Notebook: antibody Fv variants against an endonuclease from Parcubacteria group

The target was an endonuclease from Parcubacteria group, possibly one domain of it: MYHVYVIESELVGRWYIGCTQDVSLRLNYHNAGKVRSTKPYIPYRLVHTETFSTLREARQREILIKKSGRIRKELKDKYSAPSSIG

The starting antibody Fv, VH then VL, each chain numbered sequentially from 1: VH: EVQLVESGGGLVQPGGSLRLSCAASGFTFSSYYMHWVRQAPGKGLEWIGEIDPEEDTTNVHEKFKDRFTISVDKAKNSAYLQMNSLRAEDTAVYYCTRMPKDEWLGGAMDVWGQGTLVTVSS VL: DIQLTQSPSSLSASVGDRVTITCRASESLYIEPINFLQWYQQKPGKAPKLLIYAASNLESGVPSRFSGSGSGTDFTLTISSLQPEDFATYYCQQSANGDTFGQGTKLEIK

The two are predicted to dock like this:
């Protein structure tokens, strides 16, 4: 199984979109400073995942999310709404 | 066709400065990190540093930080290496190369320029 | 810096031989989902050419006699049947933490 995931910087609110077979392990690598592009803005939290049976499907979705401002806005509206902030 | 073309090499005296250019074509510049790598005559490959053209952020090896600066001009699809306070040991062929931002491609330097020779001689 | 040590530093071989070159890293190059280790070929006067990325993936246009294996800290480049055009210097490169090249392995005609 392959997962497209979205993580958000707790420091600056930046998003990172990636693809992995193990989301928990991958998030740990990000927050340990092992990933080049995310290291400056750690720590990150998981915001969104989508699961696929093949790498090809997951990679196509990852690319689509990266290219589509509409999809990113829809996801941000869903996950950036402070339903738990009182 | 994907191409990287270095220019700006030449003969320079110790203590001098030189600016190398790397002109990129045939690909989306913002989808790649750009790197500078050098090779002294008869020696191995030595990484100098990288730049993210989209974020305009650099990482230069500690060995070169004080003397070398990497920059980019996105409008010209070009990266630059500014070298100051040059020494005889900086004599090398200087390459630019690209690295896909896609983590599944392993940080591979998949396209290299032909290199430009810098000779530092008194 | 992660240090990469190649073995051997040089070797002589004949056309048709099976050749193995190793690269050892001072720390693990595995960061899920891949091992961040590449192999390059360089001929005199030419830029390096990517052969293998992420330890075991053959770059497009590279002959199938080239293969890569290994994980973590120990990696191998294999040429299954050496051809005249394979005489060159070979480098490993890590991209797990910064970027480091091995010292190179010169492959010469016996």
């Amino acid at each position: 199984m392959y997962h497209v995931y979205v993580i958000e910087s707790e420091l600056v609110g930046r998003w990172y979109i990636g693809c992995t077979q193990d989301v928990s392990l991958r998030l740990n690598y990000h927050n340990a400073g092992k990933v080049r592009s995310t290291k400056p803005y750690i720590p990150y939290r998981l915001v969104h995942t989508e699961t696929f049976s093949t790498l090809r499907e997951a990679r196509q979705r990852e690319i689509l999310i990266k290219k589509s401002g509409r999809i990113r806005k829809e996801l941000k509206d869903k996950y950036s709404a402070p339903s738990s902030i009182g | 066709e994907v191409q990287l073309v270095e220019s700006g090499g030449g003969l320079v005296q110790p203590g001098g400065s030189l600016r190398l250019s790397c002109a990129a074509s045939g690909f989306t510049f913002s989808s790649y990190y750009m790197h500078w790598v050098r090779q002294a005559p008869g020696k191995g490959l030595e990484w100098i540093g990288e730049i993210d053209p989209e974020e305009d952020t650099t990482n230069v090896h500690e060995k070169f930080k004080d003397r070398f600066t990497i920059s980019v001009d996105k409008a010209k699809n070009s990266a630059y290496l500014q070298m100051n306070s040059l020494r005889a040991e900086d004599t090398a062929v200087y390459y630019c190369t690209r690295m896909p931002k896609d983590e599944w491609l392993g940080g591979a330097m998949d396209v290299w320029g032909q290199g430009t020779l810098v000779t530092v001689s008194s | 810096d992660i240090q990469l040590t190649q073995s051997p530093s040089s070797l002589s071989a004949s056309v048709g031989d099976r050749v193995t070159i190793t690269c050892r890293a001072s720390e693990s190059l595995y960061i899920e989902p891949i091992n961040f280790l590449q192999w390059y070929q360089q001929k005199p006067g030419k830029a390096p050419k990517l052969l293998i990325y992420a330890a075991s993936n053959l770059e497009s246009g590279v002959p199938s006699r080239f293969s890569g294996s290994g994980s973590g800290t120990d990696f191998t480049l294999t040429i299954s049947s050496l051809q005249p055009e394979d005489f060159a210097t070979y480098y490993c490169q890590q991209s797990a933490n910064g970027d480091t090249f091995g010292q190179g392995t010169k492959l010469e005609i016996k």

The structures described here were computed, not measured, and so was every effect on binding, each judged from how a structure prediction model scored the interface.

The starting Fv served as the reference. The first variant carried two neighbouring VH mutations, E103→G and W104→Q. In the reference, VH E103 hydrogen-bonded to the target's Y16 and formed a salt bridge with its R26. VH W104 lay against the target's C19, L55 and R59, and its side chain hydrogen-bonded to the backbone of C19. Scored the double variant; the predicted verdict was strongly detrimental. The reference stayed as it was. Neither new side chain could be placed with confidence, so no replacement contacts can be described. A likely reason is lost reach and surface: glycine has no side chain to offer, and glutamine is smaller than tryptophan and not aromatic. The two effects cannot be separated.

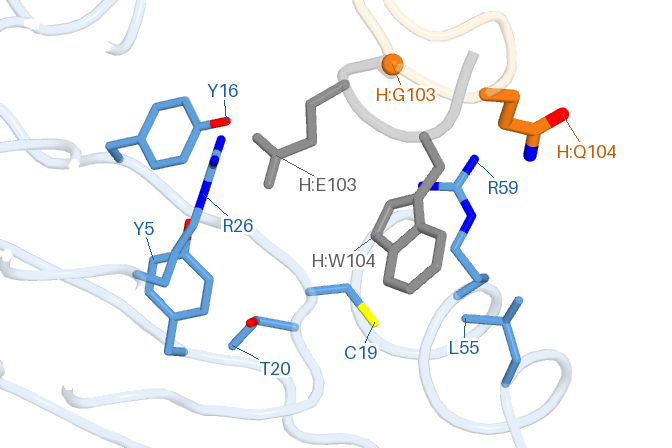
VH E103→G and W104→Q laid onto the earlier design's pose, with the old side chains in gray, the new ones in orange and target residues including Y16, C19, R26, L55 and R59 in blue. Here and below, any dashes link polar atoms that lie close in one sampled model; the text goes by what most predictions agree on, which may be fewer bonds.

The next variant paired VH W104→E with VL E32→P. VH W104 made the contacts just described. The side chain of VL E32 hydrogen-bonded to the target's T20 and to the backbone of Q21 and lay against L25 and Y29, while its own backbone hydrogen-bonded to R26. Owing to the two mutations together, the complex was predicted to weaken by a large margin, and the reference was kept. The model settled on no reliable position for either new residue. Glutamate lacks tryptophan's broad aromatic face, and proline stiffens the chain it sits in; either could have contributed, but the pair does not show which mattered.

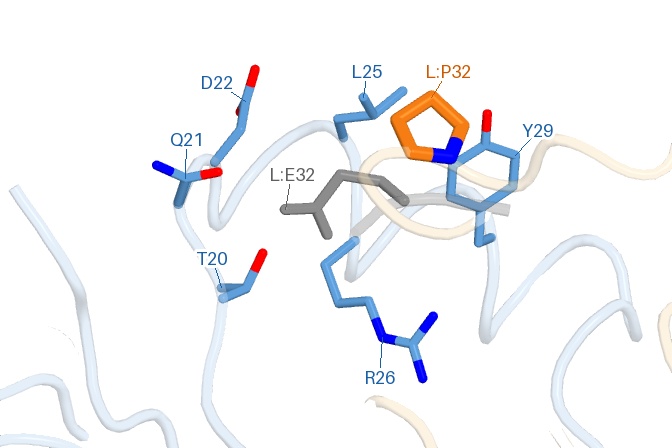
VL E32→P laid onto the earlier design's pose, with the target's T20, Q21, D22, L25, R26 and Y29.

A third variant combined VH E50→D with VL Y30→A. VH E50 rested against the target's R36 and formed a salt bridge with it. VL Y30 made only slight contact with the target's Y29. Due to this pair, the interaction was predicted to be undermined, plainly though less severely than in the two variants before. The reference did not change. Neither new side chain had a trustworthy placement. Aspartate keeps the negative charge but is shorter than glutamate, so it may have met R36 less well. Alanine also removed an aromatic ring, and its share of the loss is unknown.

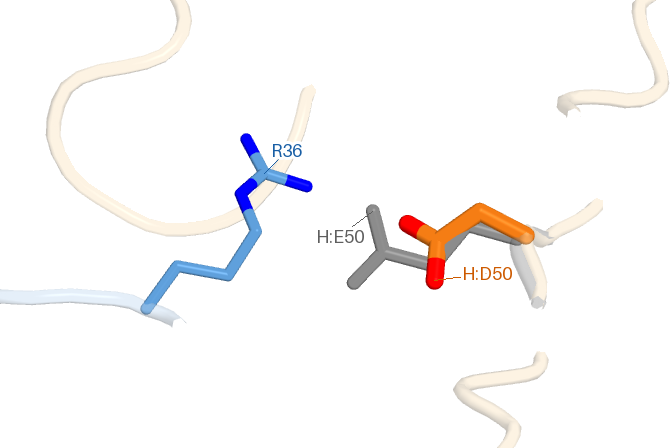
VH E50→D laid onto the earlier design's pose, beside the target's R36.

VH E103→F and VL E32→R were tried together next. VH E103 still held the target's Y16 and R26, and VL E32 still had its contacts with T20, Q21, L25, Y29 and R26. Scored the double variant; the verdict, again a prediction, was strongly detrimental. The reference was retained. No dependable pose emerged for the phenylalanine or the arginine. Charge offers a plausible reason: one mutation gave up a negative side chain near the target's R26, and the other put a positive one close to that same arginine. The variant does not divide the blame.

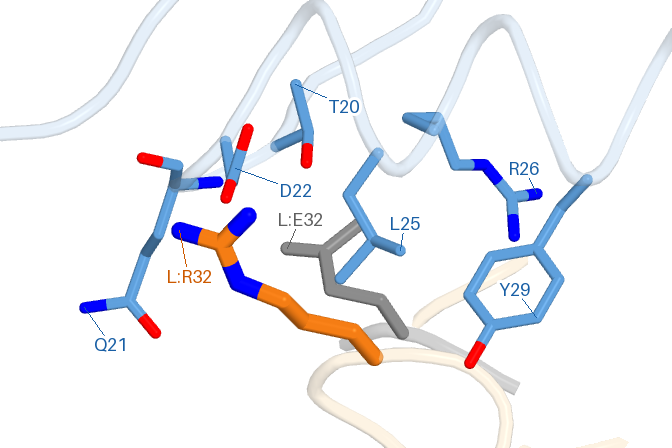
VL E32→R laid onto the earlier design's pose, with the target's T20, Q21, D22, L25, R26 and Y29.

The following variant joined VH E55→I to VL F36→Y. VH E55 formed a salt bridge with the target's R14, while VL F36 had no steady contact with the target. Owing to the two mutations together, the complex was predicted to strengthen, by a clear but not large margin, and this variant became the new reference. VH I55 now lay against the target's P40 and Y41, and VL Y36 just reached R26. Elsewhere, VH E103 gained contact with V35 and a hydrogen bond to S37, but lost its hydrogen bond to Y16. A greasy side chain probably suits P40 and Y41 better than a charged one, though the tyrosine may have helped too.

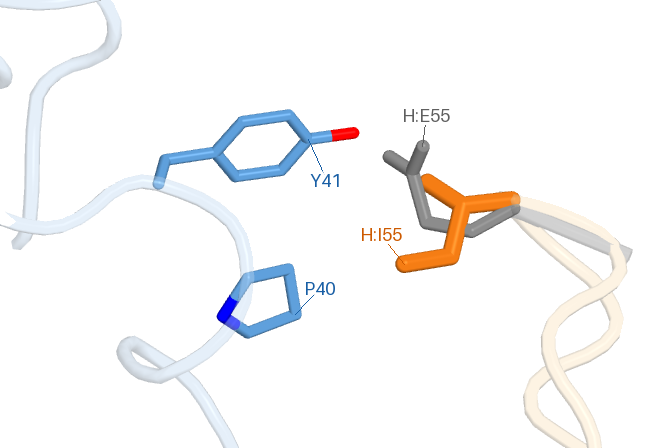
VH E55→I with the old binder laid onto the new pose, beside the target's P40 and Y41.

On that reference, VH D102→E was combined with VL I31→M. VH D102 formed a salt bridge with the target's R59 but sat near E62, which carries the same charge. VL I31 lay against the target's Y29 and K34, and its backbone hydrogen-bonded to R26. Due to this pair, the interaction was predicted to be reinforced, again by a clear margin, and the variant was carried forward as the reference. VH E102 now bridged to the target's K66 while remaining near E62, and VL M31 kept all the contacts of the isoleucine. VH W104 exchanged its hydrogen bond to the C19 backbone for one to E62 and lost contact with L55; VH E103 touched Y16 again; VL E32 moved its packing from L25 to Q21. The longer glutamate may simply reach K66 better, but the methionine's part was not isolated.

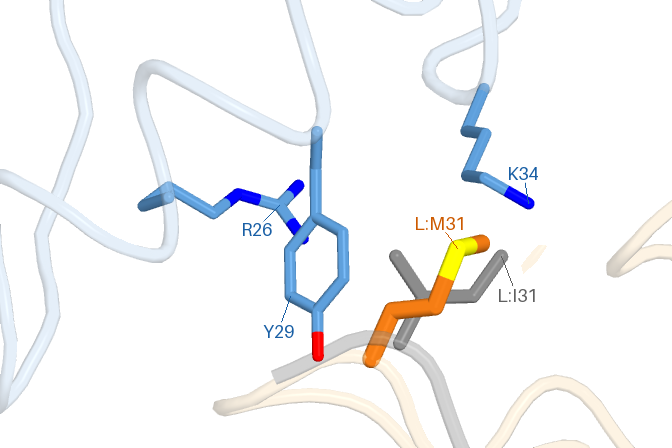
VL I31→M with the target's R26, Y29 and K34.

VH Y33→F and VL A96→L came next. VH Y33 lay against the target's R36, and its side chain hydrogen-bonded to the backbone of S37. VL A96 only skimmed K34. Scored the variant; it was predicted to be strongly detrimental, and the reference stood. VH F33 still covered R36 and also touched S37, but the hydrogen bond was gone, and VL L96 skimmed K34 much as alanine had. VH E103 lost its hydrogen bonds to S37 and took up a salt bridge with R26, and VH W104 lost its hydrogen bond to E62. Phenylalanine lacks tyrosine's hydroxyl, which probably matters here, although the leucine was not tested apart from it.

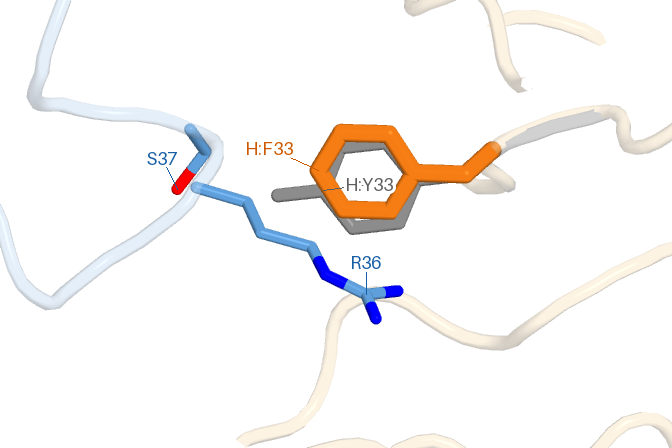
VH Y33→F with the old binder laid onto the new pose, beside the target's R36 and S37.

The next pair was VH E103→Q and VL Y36→G. In the reference, VH E103 rested against the target's Y16 and V35, and its side chain hydrogen-bonded to both the side chain and the backbone of S37. VL Y36 hydrogen-bonded to R26. Owing to the two mutations together, the complex was predicted to weaken greatly, so the reference was unchanged. The model placed neither replacement convincingly. Glutamine is close to glutamate in size but uncharged, and glycine leaves nothing in place of the tyrosine side chain. Either loss could account for the result.

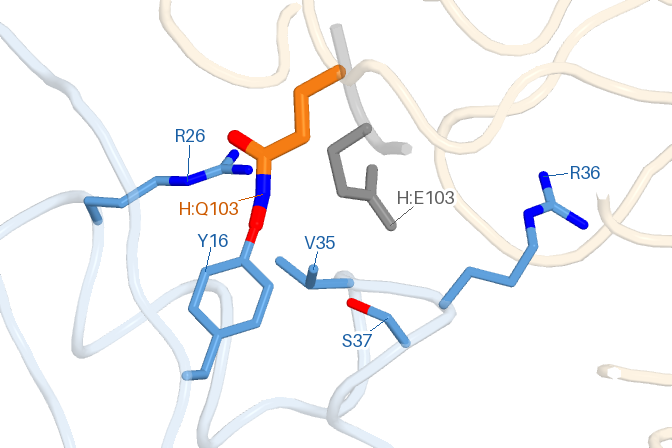
VH E103→Q with the target's Y16, R26, V35, R36 and S37.

Two VH mutations followed, I55→K and E102→D. VH I55 lay against the target's P40, and VH E102 formed its salt bridge with K66 while close to E62. Due to this pair, the interaction was predicted to be undermined by a large margin, and the reference was kept. Both new side chains were left without a confident position. Lysine puts a charge where a greasy residue had been, and the shorter aspartate may not reach K66. The variant cannot say which change cost more.

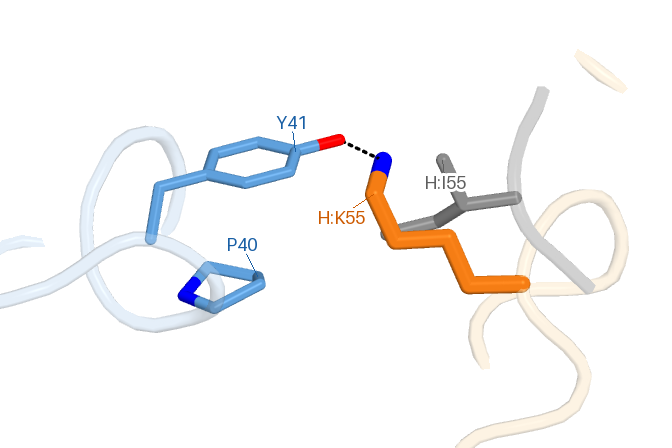
VH I55→K with the target's P40 and Y41.

VL D99→N was tested alone. VL D99 formed a salt bridge with the target's R36. Scored the variant; the predicted verdict was strongly detrimental, and the reference remained. The asparagine made only faint contact with R36. On the other chain, VH E102 lost its salt bridge with K66 and its closeness to E62, and VH E103 came away from Y16. Asparagine is nearly the same size as aspartate but neutral, so the missing negative charge is the likely cause.

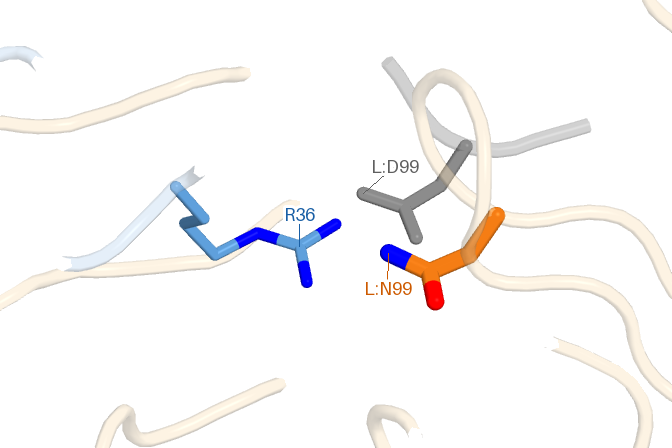
VL D99→N beside the target's R36.

VH M99→P was also tested alone. VH M99 lay against the target's R36. Owing to this mutation, the complex was predicted to weaken by a large margin, and the reference did not change. The proline had no reliable pose. It is smaller and more rigid than methionine, so it may have covered R36 poorly or constrained the loop.

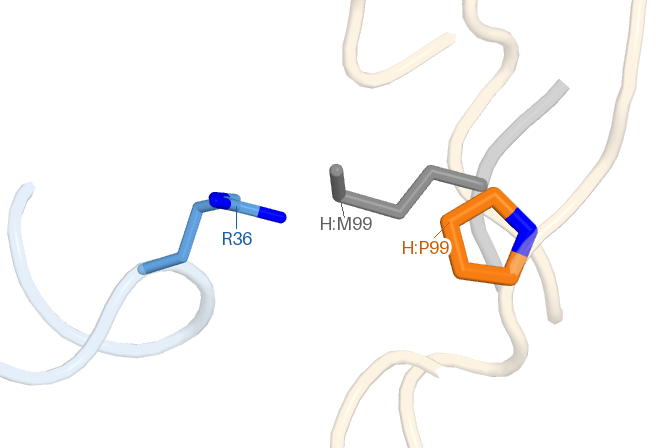
VH M99→P beside the target's R36.

VH I55→M then swapped one greasy residue for another, with nothing else altered. VH I55 lay against the target's P40. Due to this mutation, the interaction was predicted to be undermined, plainly but not drastically, and isoleucine stayed in the reference. VH M55 touched Y41 instead of P40, and VH E103 lost its hydrogen bond to the backbone of S37. Since both residues are greasy, shape is the likelier difference: isoleucine is compact and branched, methionine long and flexible.

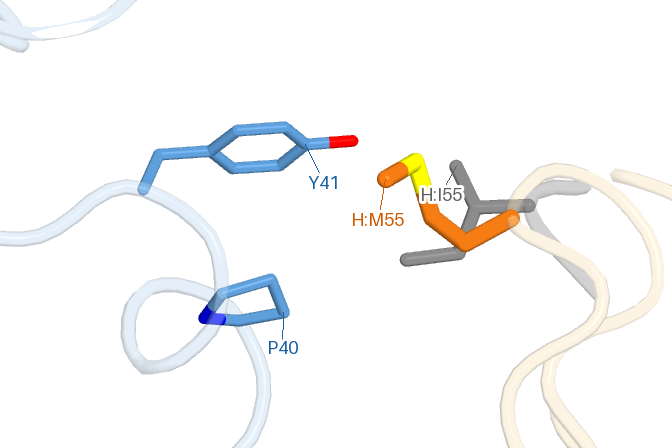
VH I55→M with the target's P40 and Y41.

Two adjacent VL mutations were made next, M31→Y and E32→W. VL M31 lay against the target's Y29 and K34, and its backbone hydrogen-bonded to R26. VL E32 touched T20 and Q21, its side chain hydrogen-bonded to T20 and to the backbone of Q21, and its backbone hydrogen-bonded to R26. Scored the double variant; it was predicted to be strongly detrimental, and the reference was retained. Neither aromatic residue was placed with confidence. Two bulky rings side by side may have been too much for the space, but the mutations were not separated.

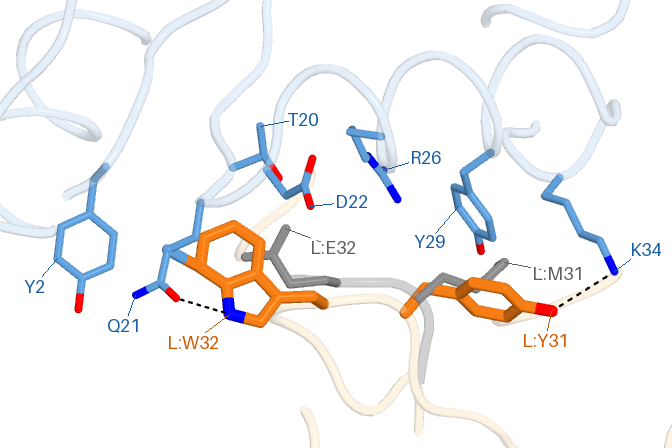
VL M31→Y and E32→W with target residues including T20, Q21, R26, Y29 and K34.

VH M99→Q and VH E103→I were paired next. VH M99 covered the target's R36, and VH E103 touched Y16 and V35 and hydrogen-bonded to S37. Owing to the two mutations together, the complex was predicted to weaken greatly, leaving the reference as it was. The new side chains had no settled positions. Isoleucine has neither the charge nor the hydrogen-bonding ability of glutamate, which is a probable part of the loss; the effect of the glutamine at 99 remains unknown.

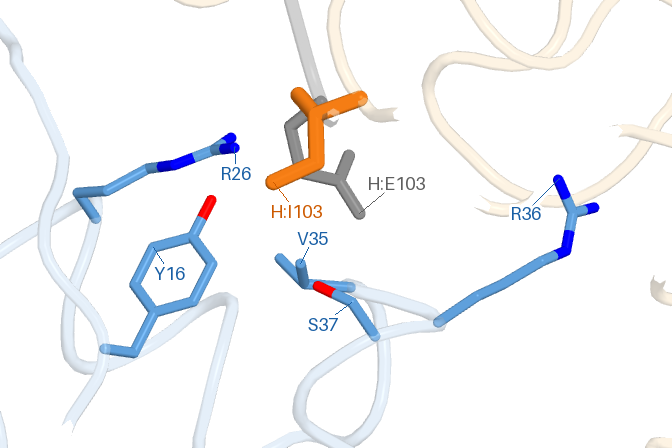
VH E103→I with the target's Y16, R26, V35, R36 and S37.

VL E32→V was tried by itself. VL E32 had its side-chain hydrogen bonds to the target's T20 and the backbone of Q21, its packing against both residues, and its backbone hydrogen bond to R26. Due to this mutation, the interaction was predicted to be reinforced by a clear margin, and the variant became the reference. VL V32 lay against Q21 and L25 and kept the backbone hydrogen bond to R26, while the side-chain hydrogen bonds disappeared. VH E103 also gained contact with S37. A small greasy side chain probably suits L25 better than a charged one, enough to offset the lost hydrogen bonds.

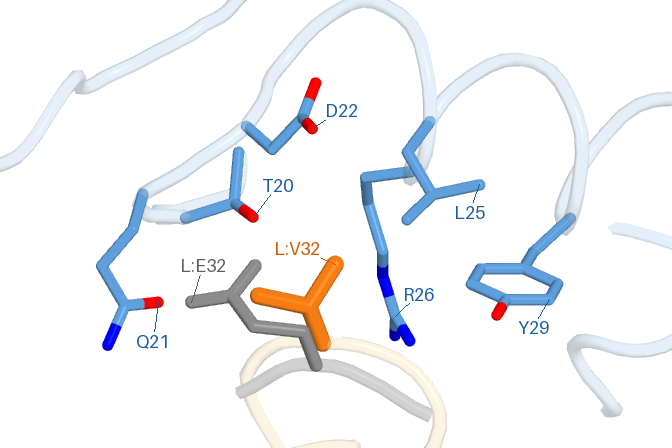
VL E32→V with the target's T20, Q21, D22, L25, R26 and Y29.

VH Y33→D and VH W104→D were then combined. VH Y33 lay against the target's R36 and hydrogen-bonded to the backbone of S37. VH W104 covered C19, R59 and E62 and hydrogen-bonded to E62. Scored the variant; the verdict was strongly detrimental, as a prediction, and the reference stayed. Neither aspartate had a dependable pose. Both mutations gave up a large aromatic surface, and the one at 104 also set a negative charge near the target's negative E62. Their separate costs are unknown.

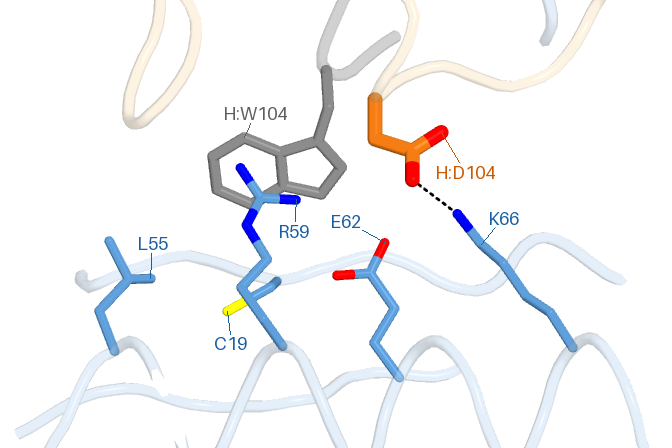
VH W104→D with the target's C19, L55, R59, E62 and K66.

The next variant carried VH H35→F and VL Y30→R. Both original residues sat at the margin: VH H35 made faint contact with the target's R36, and VL Y30 with Q21 and Y29. Owing to the two mutations together, the complex was predicted to weaken by a large margin, and the reference was kept. The new residues made the same faint contacts as the old ones. Elsewhere, VH E103 lost contact with S37, VH W104 with E62, and VL V32 with Q21. The contacts at the mutated positions do not explain so large a drop, and the cause remains open.

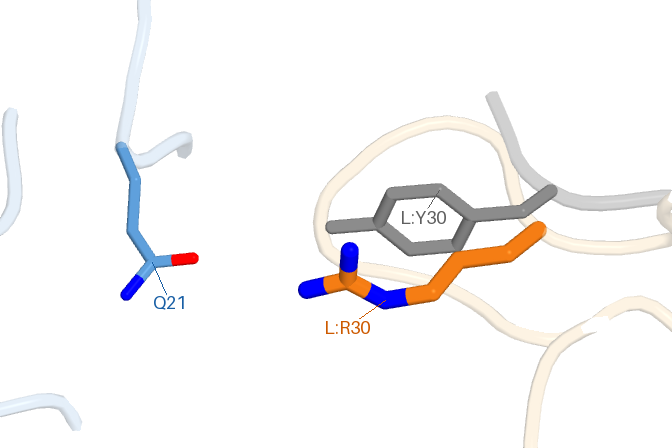
VL Y30→R beside the target's Q21.

VH Y33→M and VH M99→G were made together. Both original residues lay against the target's R36, and VH Y33 also hydrogen-bonded to the backbone of S37. Due to this pair, the interaction was predicted to be undermined by a large margin, and the reference did not change. No confident placement was found for either new side chain. Methionine lacks tyrosine's ring and hydroxyl, and glycine has no side chain, so R36 was probably left less well covered. The pair does not rank the two losses.

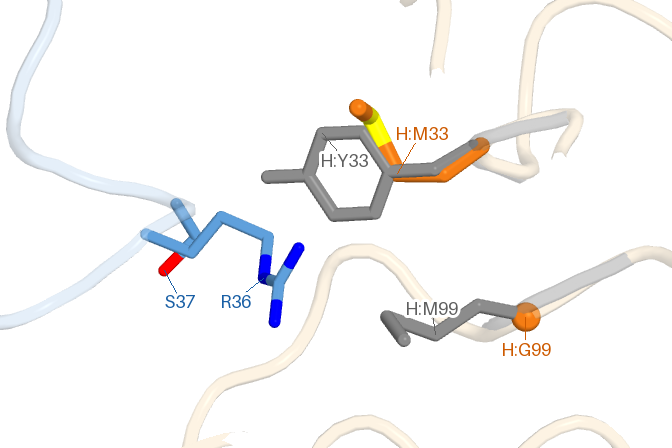
VH Y33→M and M99→G laid onto the earlier design's pose, beside the target's R36 and S37.

That closed the series. The best design overall was the VL E32→V variant, which also carried VH E55→I, VH D102→E, VL F36→Y and VL I31→M. It was predicted to bind far better than the starting Fv.

The final Fv, VH then VL: VH: EVQLVESGGGLVQPGGSLRLSCAASGFTFSSYYMHWVRQAPGKGLEWIGEIDPEIDTTNVHEKFKDRFTISVDKAKNSAYLQMNSLRAEDTAVYYCTRMPKEEWLGGAMDVWGQGTLVTVSS VL: DIQLTQSPSSLSASVGDRVTITCRASESLYMVPINYLQWYQQKPGKAPKLLIYAASNLESGVPSRFSGSGSGTDFTLTISSLQPEDFATYYCQQSANGDTFGQGTKLEIK

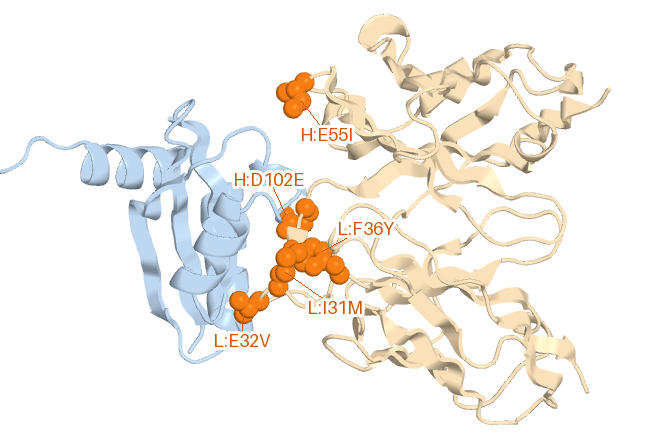
The whole final complex, with the target in pale blue, the binder in pale orange and the side chains that differ from the start as orange spheres.

Taken together, the predictions favored a binder that surrounds the target's R36 with negative charge and broad contact. VL D99 had the clearest support, since removing its charge alone was costly. VH E50 also bridged to R36, and the shorter aspartate did worse there, though only in a pair. VH M99 covered the same arginine; proline failed there alone, and glutamine and glycine failed in pairs. VH Y33 seemed to need both its ring and its hydroxyl: phenylalanine, aspartate and methionine all lost, each alongside another mutation.

At the tip of the VH loop, position 103 favored glutamate, near the target's Y16, V35 and S37; glycine, phenylalanine, glutamine and isoleucine all fell in pairs. Position 104 favored tryptophan, against C19, R59 and E62, and every smaller polar or acidic replacement lost, again in pairs. Glutamate at 102 could reach K66, but its benefit was never isolated.

Next to P40, position 55 favored compact, greasy isoleucine. Methionine alone was worse, and lysine lost in a pair. On VL, position 32 favored small, greasy valine near L25, a gain seen in isolation, while proline, arginine and tryptophan there all belonged to losing pairs. Methionine at 31 and tyrosine at 36 came in with improving pairs, so their own value is less certain. The predictions advise against neutralizing the acids that face R36, trimming the large aromatics of VH, or putting rigid or bulky residues into these loops without testing each one alone.